# Reshaping a nanobody against an Arthrobacter monooxygenase

The starting design is a 125-residue nanobody, numbered sequentially along its chain, as is its target, an Arthrobacter monooxygenase (possibly a single domain).

Target: MLNLVIFDFPFEGPFGAEMATAFAPLAAEIDKQPGLIWKVWTEKPGEKAAGGVYLFADAAAADDFIELHSARLESLGVKGVAINQHEVNEPLTAITNASLSRD

Starting design: QVQLQESGGGLVQAGGSLRLSCAASGGTVDTYNMGWFRQAPGKEREFVAASIFLLGITYYADSVRGRFTISRDNAKNTVYLEMNSLKPEDTAVYYCAAAAGFRGFGTKPEYYDFWGQGTQVTVSS

In silico complex, binder last:
């Protein structure tokens, strides 16, 4: 069953194109994560926050990523990370035209 | 508490290259936001480069982008600043710094908790 993971955390910048340049190598590594279908990178520059929405092929892949990424963030001393994990209602999502598979 | 010691500064002609080293002890460079700053006489410390090596990401000040490279050697627990195409305006004392906690890339000195003593780089015209 598809699993959606939402990360949100305090982030002081940079944002936009400058963030994209700086974080491109991390994006390339995240794209190799086992079971990842896609990630949407999110930001709130005015509220000093950033994050991502991840779609995983199953709960095991989502759990593995959360464990790995949370351990990495903990070793970096990151504070205020919010993580939410949900199953996907695939019939309703198909009606609203979201991609649920990798090309 | 991580302790930082810079080395590798010196006198170099414009257009030349230098590599600065920052040896760390009491903590692993991979778990910090590692940064390089510089301070010219009569000026405030300015941001040069930073990396969060555990995430494989780096960020450079516009004035050094394309000329300077930040890197590390985990076996030696050492951070480097490779400086190429040096200019007289690069003359400064260079400082290595470390910040605990990820908050993006901190470009202000007050974001960093631990500092080295600095190494002088002088670029002659």
């Amino acid at each position: 069953m598809l699993n959606l993971v939402i990360f949100d955390f305090p982030f002081e910048g940079p944002f936009g194109a400058e963030m994209a340049t700086a974080f491109a190598p991390l994006a390339a590594e995240i794209d190799k994560q086992p079971g990842l279908i896609w990630k949407v990178w999110t930001e709130k520059p005015g509220e000093k926050a950033a994050g991502g929405v991840y779609l995983f092929a199953d709960a095991a892949a989502a759990d593995d990523f959360i464990e790995l990424h949370s351990a990495r963030l903990e070793s970096l001393g990151v504070k205020g990370v919010a993580i939410n994990q949900h199953e996907v209602n695939e019939p309703l999502t198909a009606i609203t035209n979201a991609s649920l598979s990798r090309d | 508490q991580v302790q930082l010691q810079e080395s590798g500064g010196g006198l170099v002609q414009a257009g030349g290259s230098l590599r600065l080293s920052c040896a760390a002890s009491g903590g692993t460079v991979d778990t910090y936001n590692m940064g390089w700053f510089r301070q010219a006489p009569g000026k405030e410390r300015e941001f040069v480069a930073a990396s969060i090596f555990l995430l494989g990401i780096t960020y450079y000040a516009d004035s050094v982008r394309g000329r300077f490279t930040i890197s590390r050697d985990n076996a030696k627990n050492t951070v480097y600043l490779e400086m190429n195409s040096l200019k007289p305006e690069d003359t400064a004392v260079y400082y290595c710094a470390a910040a605990a906690g990820f908050r993006g890339f901190g470009t202000k000195p007050e974001y960093y908790d631990f500092w080295g003593q600095g190494t002088q780089v002088t670029v002659s015209s």

Every structure here is computer-generated, and every binding effect is predicted from those modelled interfaces rather than measured.

The binder's CDR2 lies against helices carrying target F23, R72 and L76, while CDR1 touches target S75. CDR3 forms backbone hydrogen bonds with target E12, G13 and L76. Each trial modifies the running best and is compared with it.

## Trial 1: T31→N and I57→V

Problem: Binder T31 in CDR1 touches target S75, and I57 in CDR2 rests on target F23. Does making T31→N and I57→V together enhance affinity, reduce it or leave it unchanged?

Solution: The pair is predicted to be neutral and is not kept. N31 still touches target S75, and V57 meets A22 and F23. Binder Y59 loses its hydrogen bond to target E18, and binder F102 leaves F23, so gains and losses may cancel.

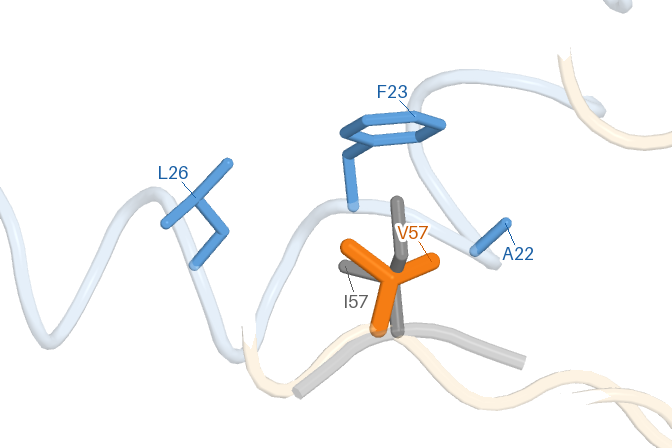
I57→V beside target A22, F23 and L26, with the old side chain gray, the new one orange and target residues blue. Throughout, dashed lines are the polar contacts of just the one model drawn; the description keeps to bonds found in a majority of the models.

## Trial 2: A100→F

Problem: Binder A100 in CDR3 only grazes target L76. Which way does affinity move with A100→F?

Solution: Upward, in the prediction, making this the running best. F100 lies against target L76 and G77, and binder Y59 gains contact with target A22. The ring probably covers nonpolar surface that alanine's methyl group cannot reach.

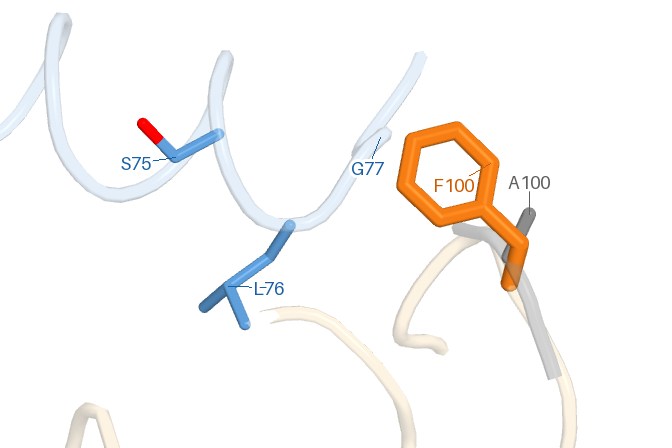
A100→F beside target S75, L76 and G77.

## Trial 3: I57→F

Problem: Binder I57 now touches target F23 and L26. Should I57→F go into an affinity-maturation round?

Solution: No; it is predicted to undermine binding severely, and no reliable pose emerges. A space that accommodates isoleucine or valine may be too tight for a rigid ring.

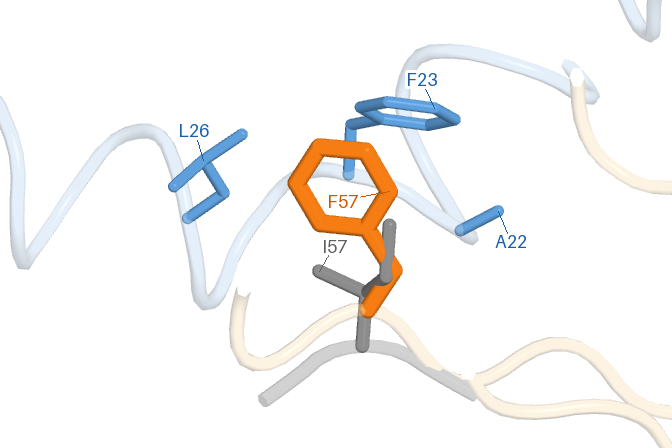
I57→F beside target A22, F23 and L26.

## Trial 4: F102→D

Problem: Binder F102 in CDR3 nestles against target F11, F23 and V78, its backbone hydrogen-bonded to L76. Can F102→D be regarded as beneficial?

Solution: No, it is predicted to be highly detrimental here, leaving the placement uncertain. Aspartate likely leaves this hydrophobic patch uncovered, with no neighbouring side chain taking over.

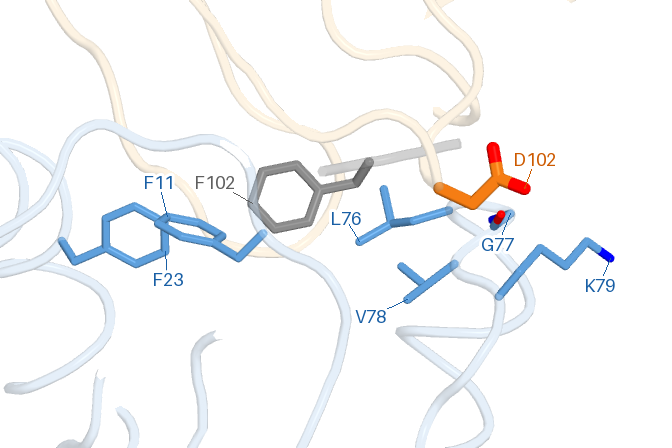
F102→D laid onto the earlier design's pose, near target F11, F23, L76 and V78.

## Trial 5: F105→I

Problem: Binder F105 in CDR3 covers target P14, A22 and F23, with a backbone hydrogen bond to G13. Is the binder worse after F105→I?

Solution: No, it is expected to bind about the same, and F105 stays. Isoleucine preserves all those contacts, while binder Y59 picks up target T21. Nonpolar bulk seems sufficient here, without an aromatic ring.

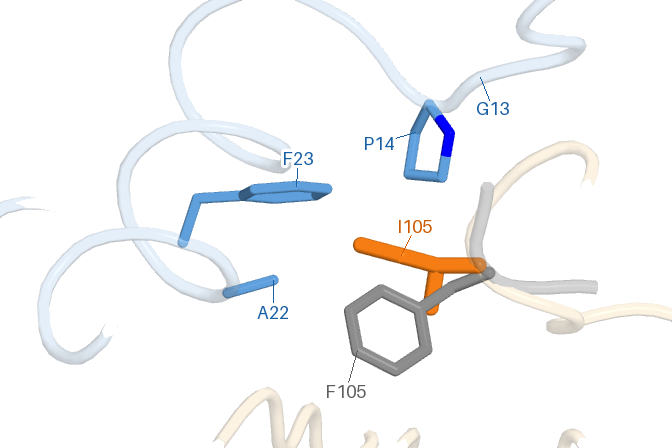
F105→I beside target G13, P14, A22 and F23.

## Trial 6: T31→R and R103→P

Problem: Binder T31 touches target S75. R103 in CDR3 lies along target E12, forming a salt bridge and a backbone hydrogen bond. How would you categorise T31→R with R103→P?

Solution: As strongly affinity-reducing in the model, with no dependable pose. Arginine may crowd position 31, and proline cannot form the salt bridge, but this trial cannot separate their effects.

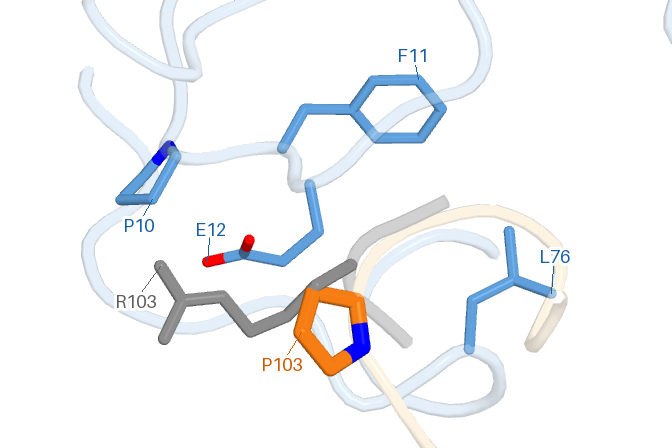
R103→P beside target P10, F11, E12 and L76.

## Trial 7: Y59→N

Problem: Binder Y59 in CDR2 spans target P14, E18 and A22 and hydrogen-bonds to E18. Where does affinity go with Y59→N?

Solution: Sharply downward, by prediction; the binder has no settled placement. Asparagine can form hydrogen bonds but probably lacks tyrosine's reach and broad packing face.

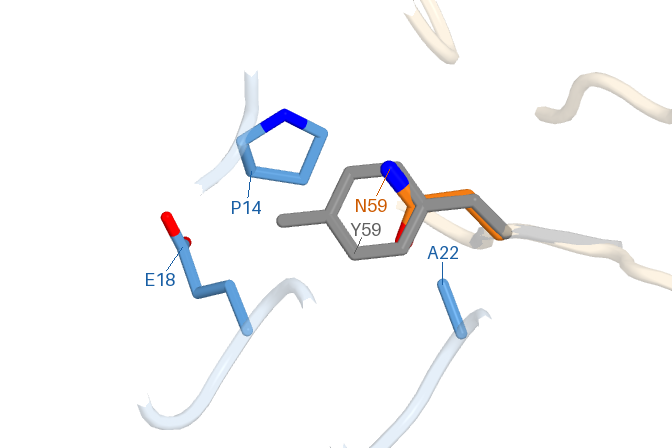
Y59→N laid onto the earlier design's pose, near target P14, E18 and A22.

## Trial 8: L54→Q and R103→Y

Problem: Binder L54 in CDR2 leans on target L76, and R103 pairs with target E12. Do L54→Q and R103→Y belong in the maturation round?

Solution: No; together they greatly weaken predicted binding and yield no trustworthy complex. Glutamine makes a hydrophobic contact polar, and tyrosine removes a charge pair. Either or both could be responsible.

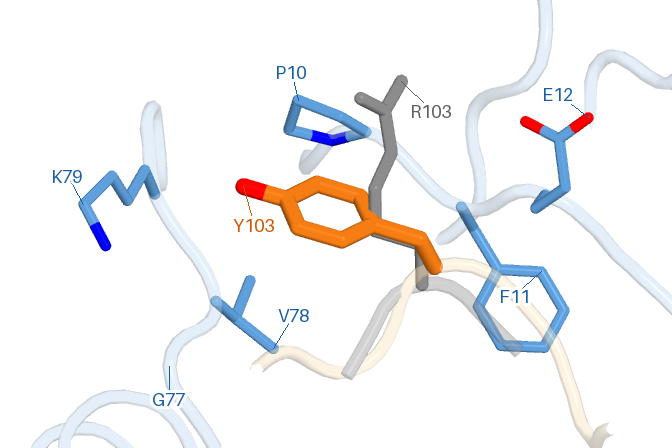
R103→Y beside target F11, E12, G77 and V78.

## Trial 9: A99→K

Problem: Binder A99 in CDR3 has no consistent contact with the target. Does A99→K benefit engagement?

Solution: Yes, it is predicted to be beneficial and joins the running best. K99 makes no lasting contact either, so the contacts do not explain the gain. An effect on loop shape or overall charge is possible.

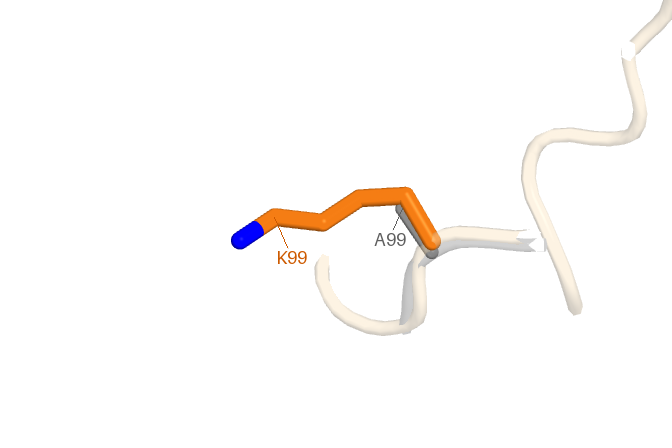
A99→K, with no target residue close enough to be drawn.

## Trial 10: F102→D and R103→P

Problem: Binder F102 covers target F11, F23 and V78, while R103 engages target E12. Does F102→D with R103→P make a worse binder than the running best?

Solution: No, it is predicted to bind better, and both substitutions are kept. P103 packs against target F9, F11, L73 and V78, while D102 hydrogen-bonds to the backbone of E12. Binder Y111 gains packing against target E12, and Y59 leaves target P14.

The two positions appear to trade roles: proline takes over the hydrophobic patch that aspartate alone would abandon. Substitutions that fare badly in other combinations can thus complement each other, although K99 is also present now.

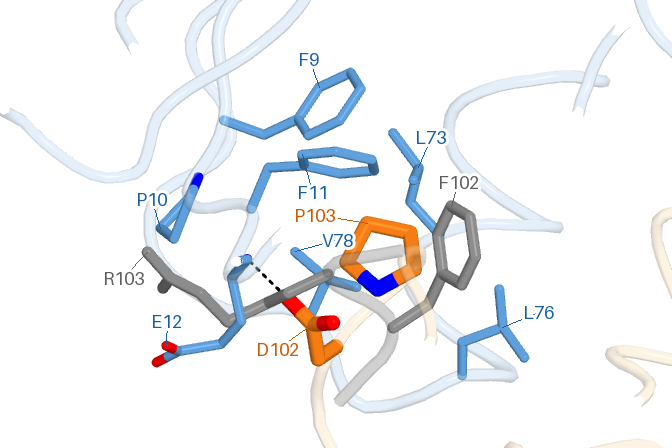
F102→D and R103→P, with the old binder laid onto the new pose, near target F9, F11, E12, L73 and V78.

## Trial 11: T31→R

Problem: Binder T31 still sits against target S75. Is T31→R alone affinity-enhancing, affinity-reducing or neutral?

Solution: Strongly affinity-reducing, as computed, with no credible pose. Threonine and asparagine both fit here, so arginine's length or charge is the likely obstacle. It may also account for the result in trial 6.

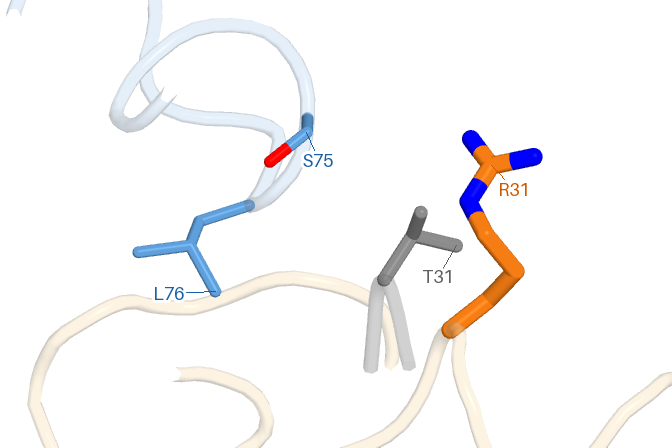
T31→R beside target S75 and L76.

## Trial 12: I52→T and I57→T

Problem: In CDR2, binder I52 touches target L76, and I57 touches target A22, F23 and L26. In which direction do I52→T and I57→T move affinity?

Solution: Steeply downward in the model, which cannot place the binder reliably. Threonine keeps the branched shape but brings a hydroxyl to nonpolar surfaces, a plausible cost at either position.

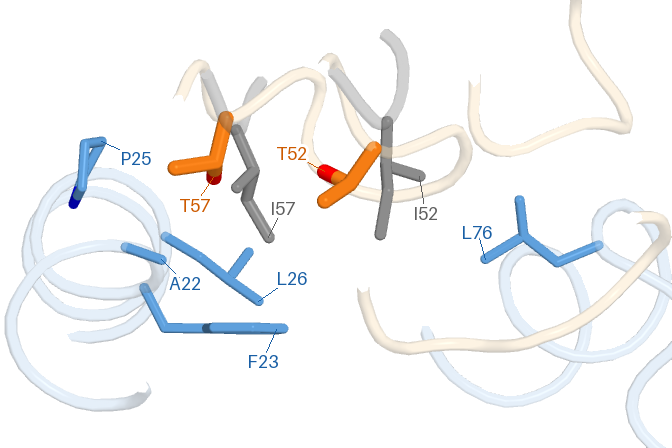
I52→T and I57→T laid onto the earlier design's pose, near target A22, F23, L26 and L76.

## Trial 13: L54→F and Y59→L

Problem: Binder L54 rests on target R72 and L76, and Y59 on target E18, T21 and A22. Should L54→F and Y59→L be taken into maturation?

Solution: No; predicted binding suffers badly and the pose becomes uncertain. Both new residues are hydrophobic, so shape may be the issue: too much bulk at 54, too little reach at 59, or both.

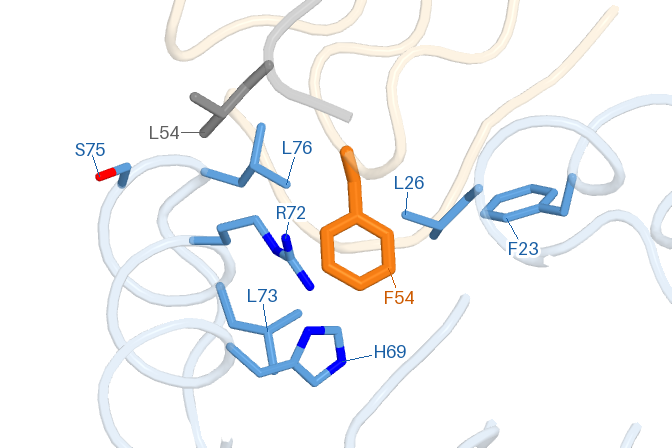
L54→F laid onto the earlier design's pose, near target R72, L73, S75 and L76.

## Trial 14: F100→H and G101→M

Problem: In CDR3, binder F100 covers target L76 and G77, and the backbone of G101 hydrogen-bonds to L76. Can F100→H with G101→M be considered helpful?

Solution: No, the pair is predicted to be very harmful, and no convincing complex forms. Histidine is more polar than phenylalanine, and methionine adds bulk where the backbones meet; either might disturb the fit.

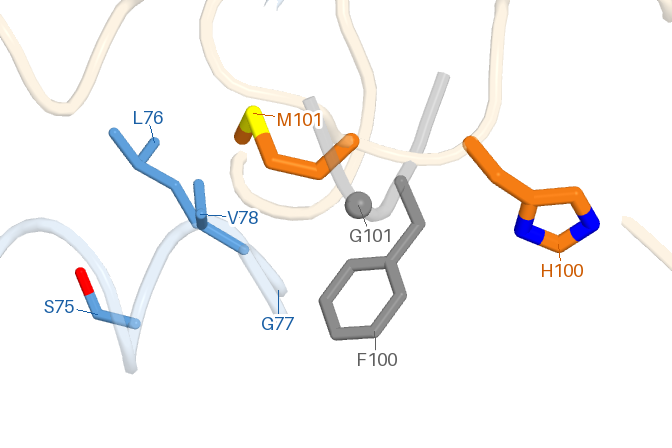
F100→H and G101→M beside target S75, L76, G77 and V78.

## Trial 15: I57→V and T58→S

Problem: Binder I57 meets target A22, F23 and L26, while its CDR2 neighbour T58 just brushes A22. Is the binder worse after I57→V and T58→S?

Solution: No, it is expected to bind better and becomes the running best. V57 keeps target A22 and F23 but gives up L26, and S58 still only brushes A22. The contacts offer no clear explanation. Smaller side chains may let CDR2 settle, but neither substitution earns the credit alone, and I57→V was part of a neutral pair in trial 1.

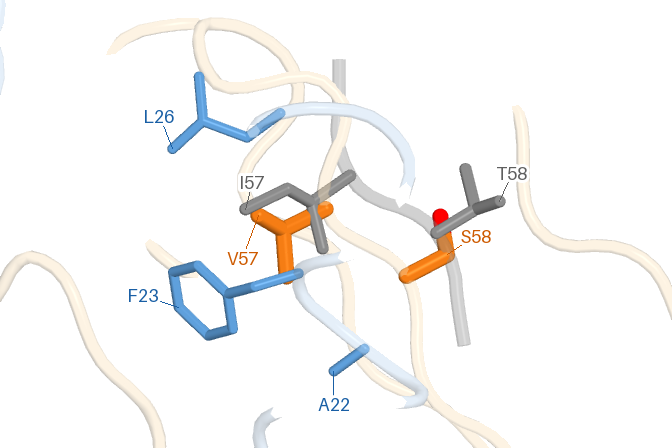
I57→V and T58→S beside target A22, F23 and L26.

## Trial 16: G101→S

Problem: Binder G101 makes a backbone hydrogen bond with target L76. How would you classify the effect of G101→S on affinity?

Solution: It is predicted to be strongly affinity-reducing and is dropped. S101 keeps that bond and adds another to the backbone of target G77, so the contacts do not account for the loss. The loop may need a conformation that glycine adopts most easily, which would also fit trial 14.

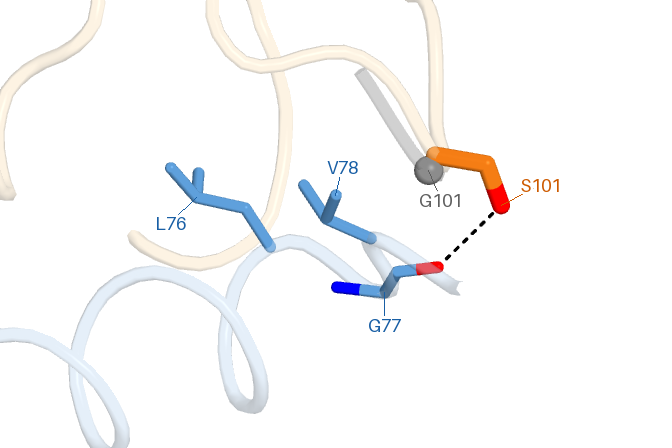
G101→S beside target L76, G77 and V78.

## The final design

The overall best comes from trial 15 and carries I57→V, T58→S, A99→K, A100→F, F102→D and R103→P. It is predicted to bind far better than the starting design, with a confidently modelled interface.

Final design: QVQLQESGGGLVQAGGSLRLSCAASGGTVDTYNMGWFRQAPGKEREFVAASIFLLGVSYYADSVRGRFTISRDNAKNTVYLEMNSLKPEDTAVYYCAAKFGDPGFGTKPEYYDFWGQGTQVTVSS

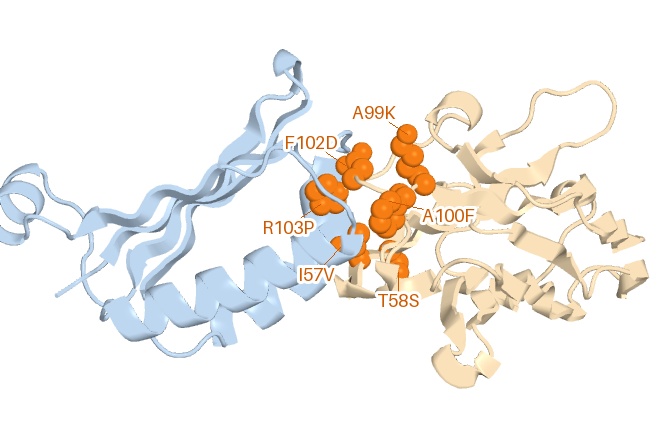
The whole final complex, with the target pale blue, the binder pale orange and side chains that differ from the start as orange spheres.

## What this target wants from a binder

The predictions favor nonpolar cover for target L76, supplied by binder I52, L54, L55 and F100. Around target A22 and F23, they favor valine or isoleucine at binder position 57, tyrosine at 59, and phenylalanine or isoleucine at 105.

In CDR3, they favor glycine at 101 and a hydrophobic residue on the patch around target F11 and V78. P103 serves best when paired with D102, which bonds to the backbone of target E12 despite their like charges. K99, and S58 alongside V57, are favored for reasons that remain unclear.

The predictions disfavor arginine at binder position 31, phenylalanine at 57, shortening Y59, adding a side chain at 101, and removing F102 without replacing its packing. Paired trials also suggest avoiding polar residues at CDR2's hydrophobic contacts.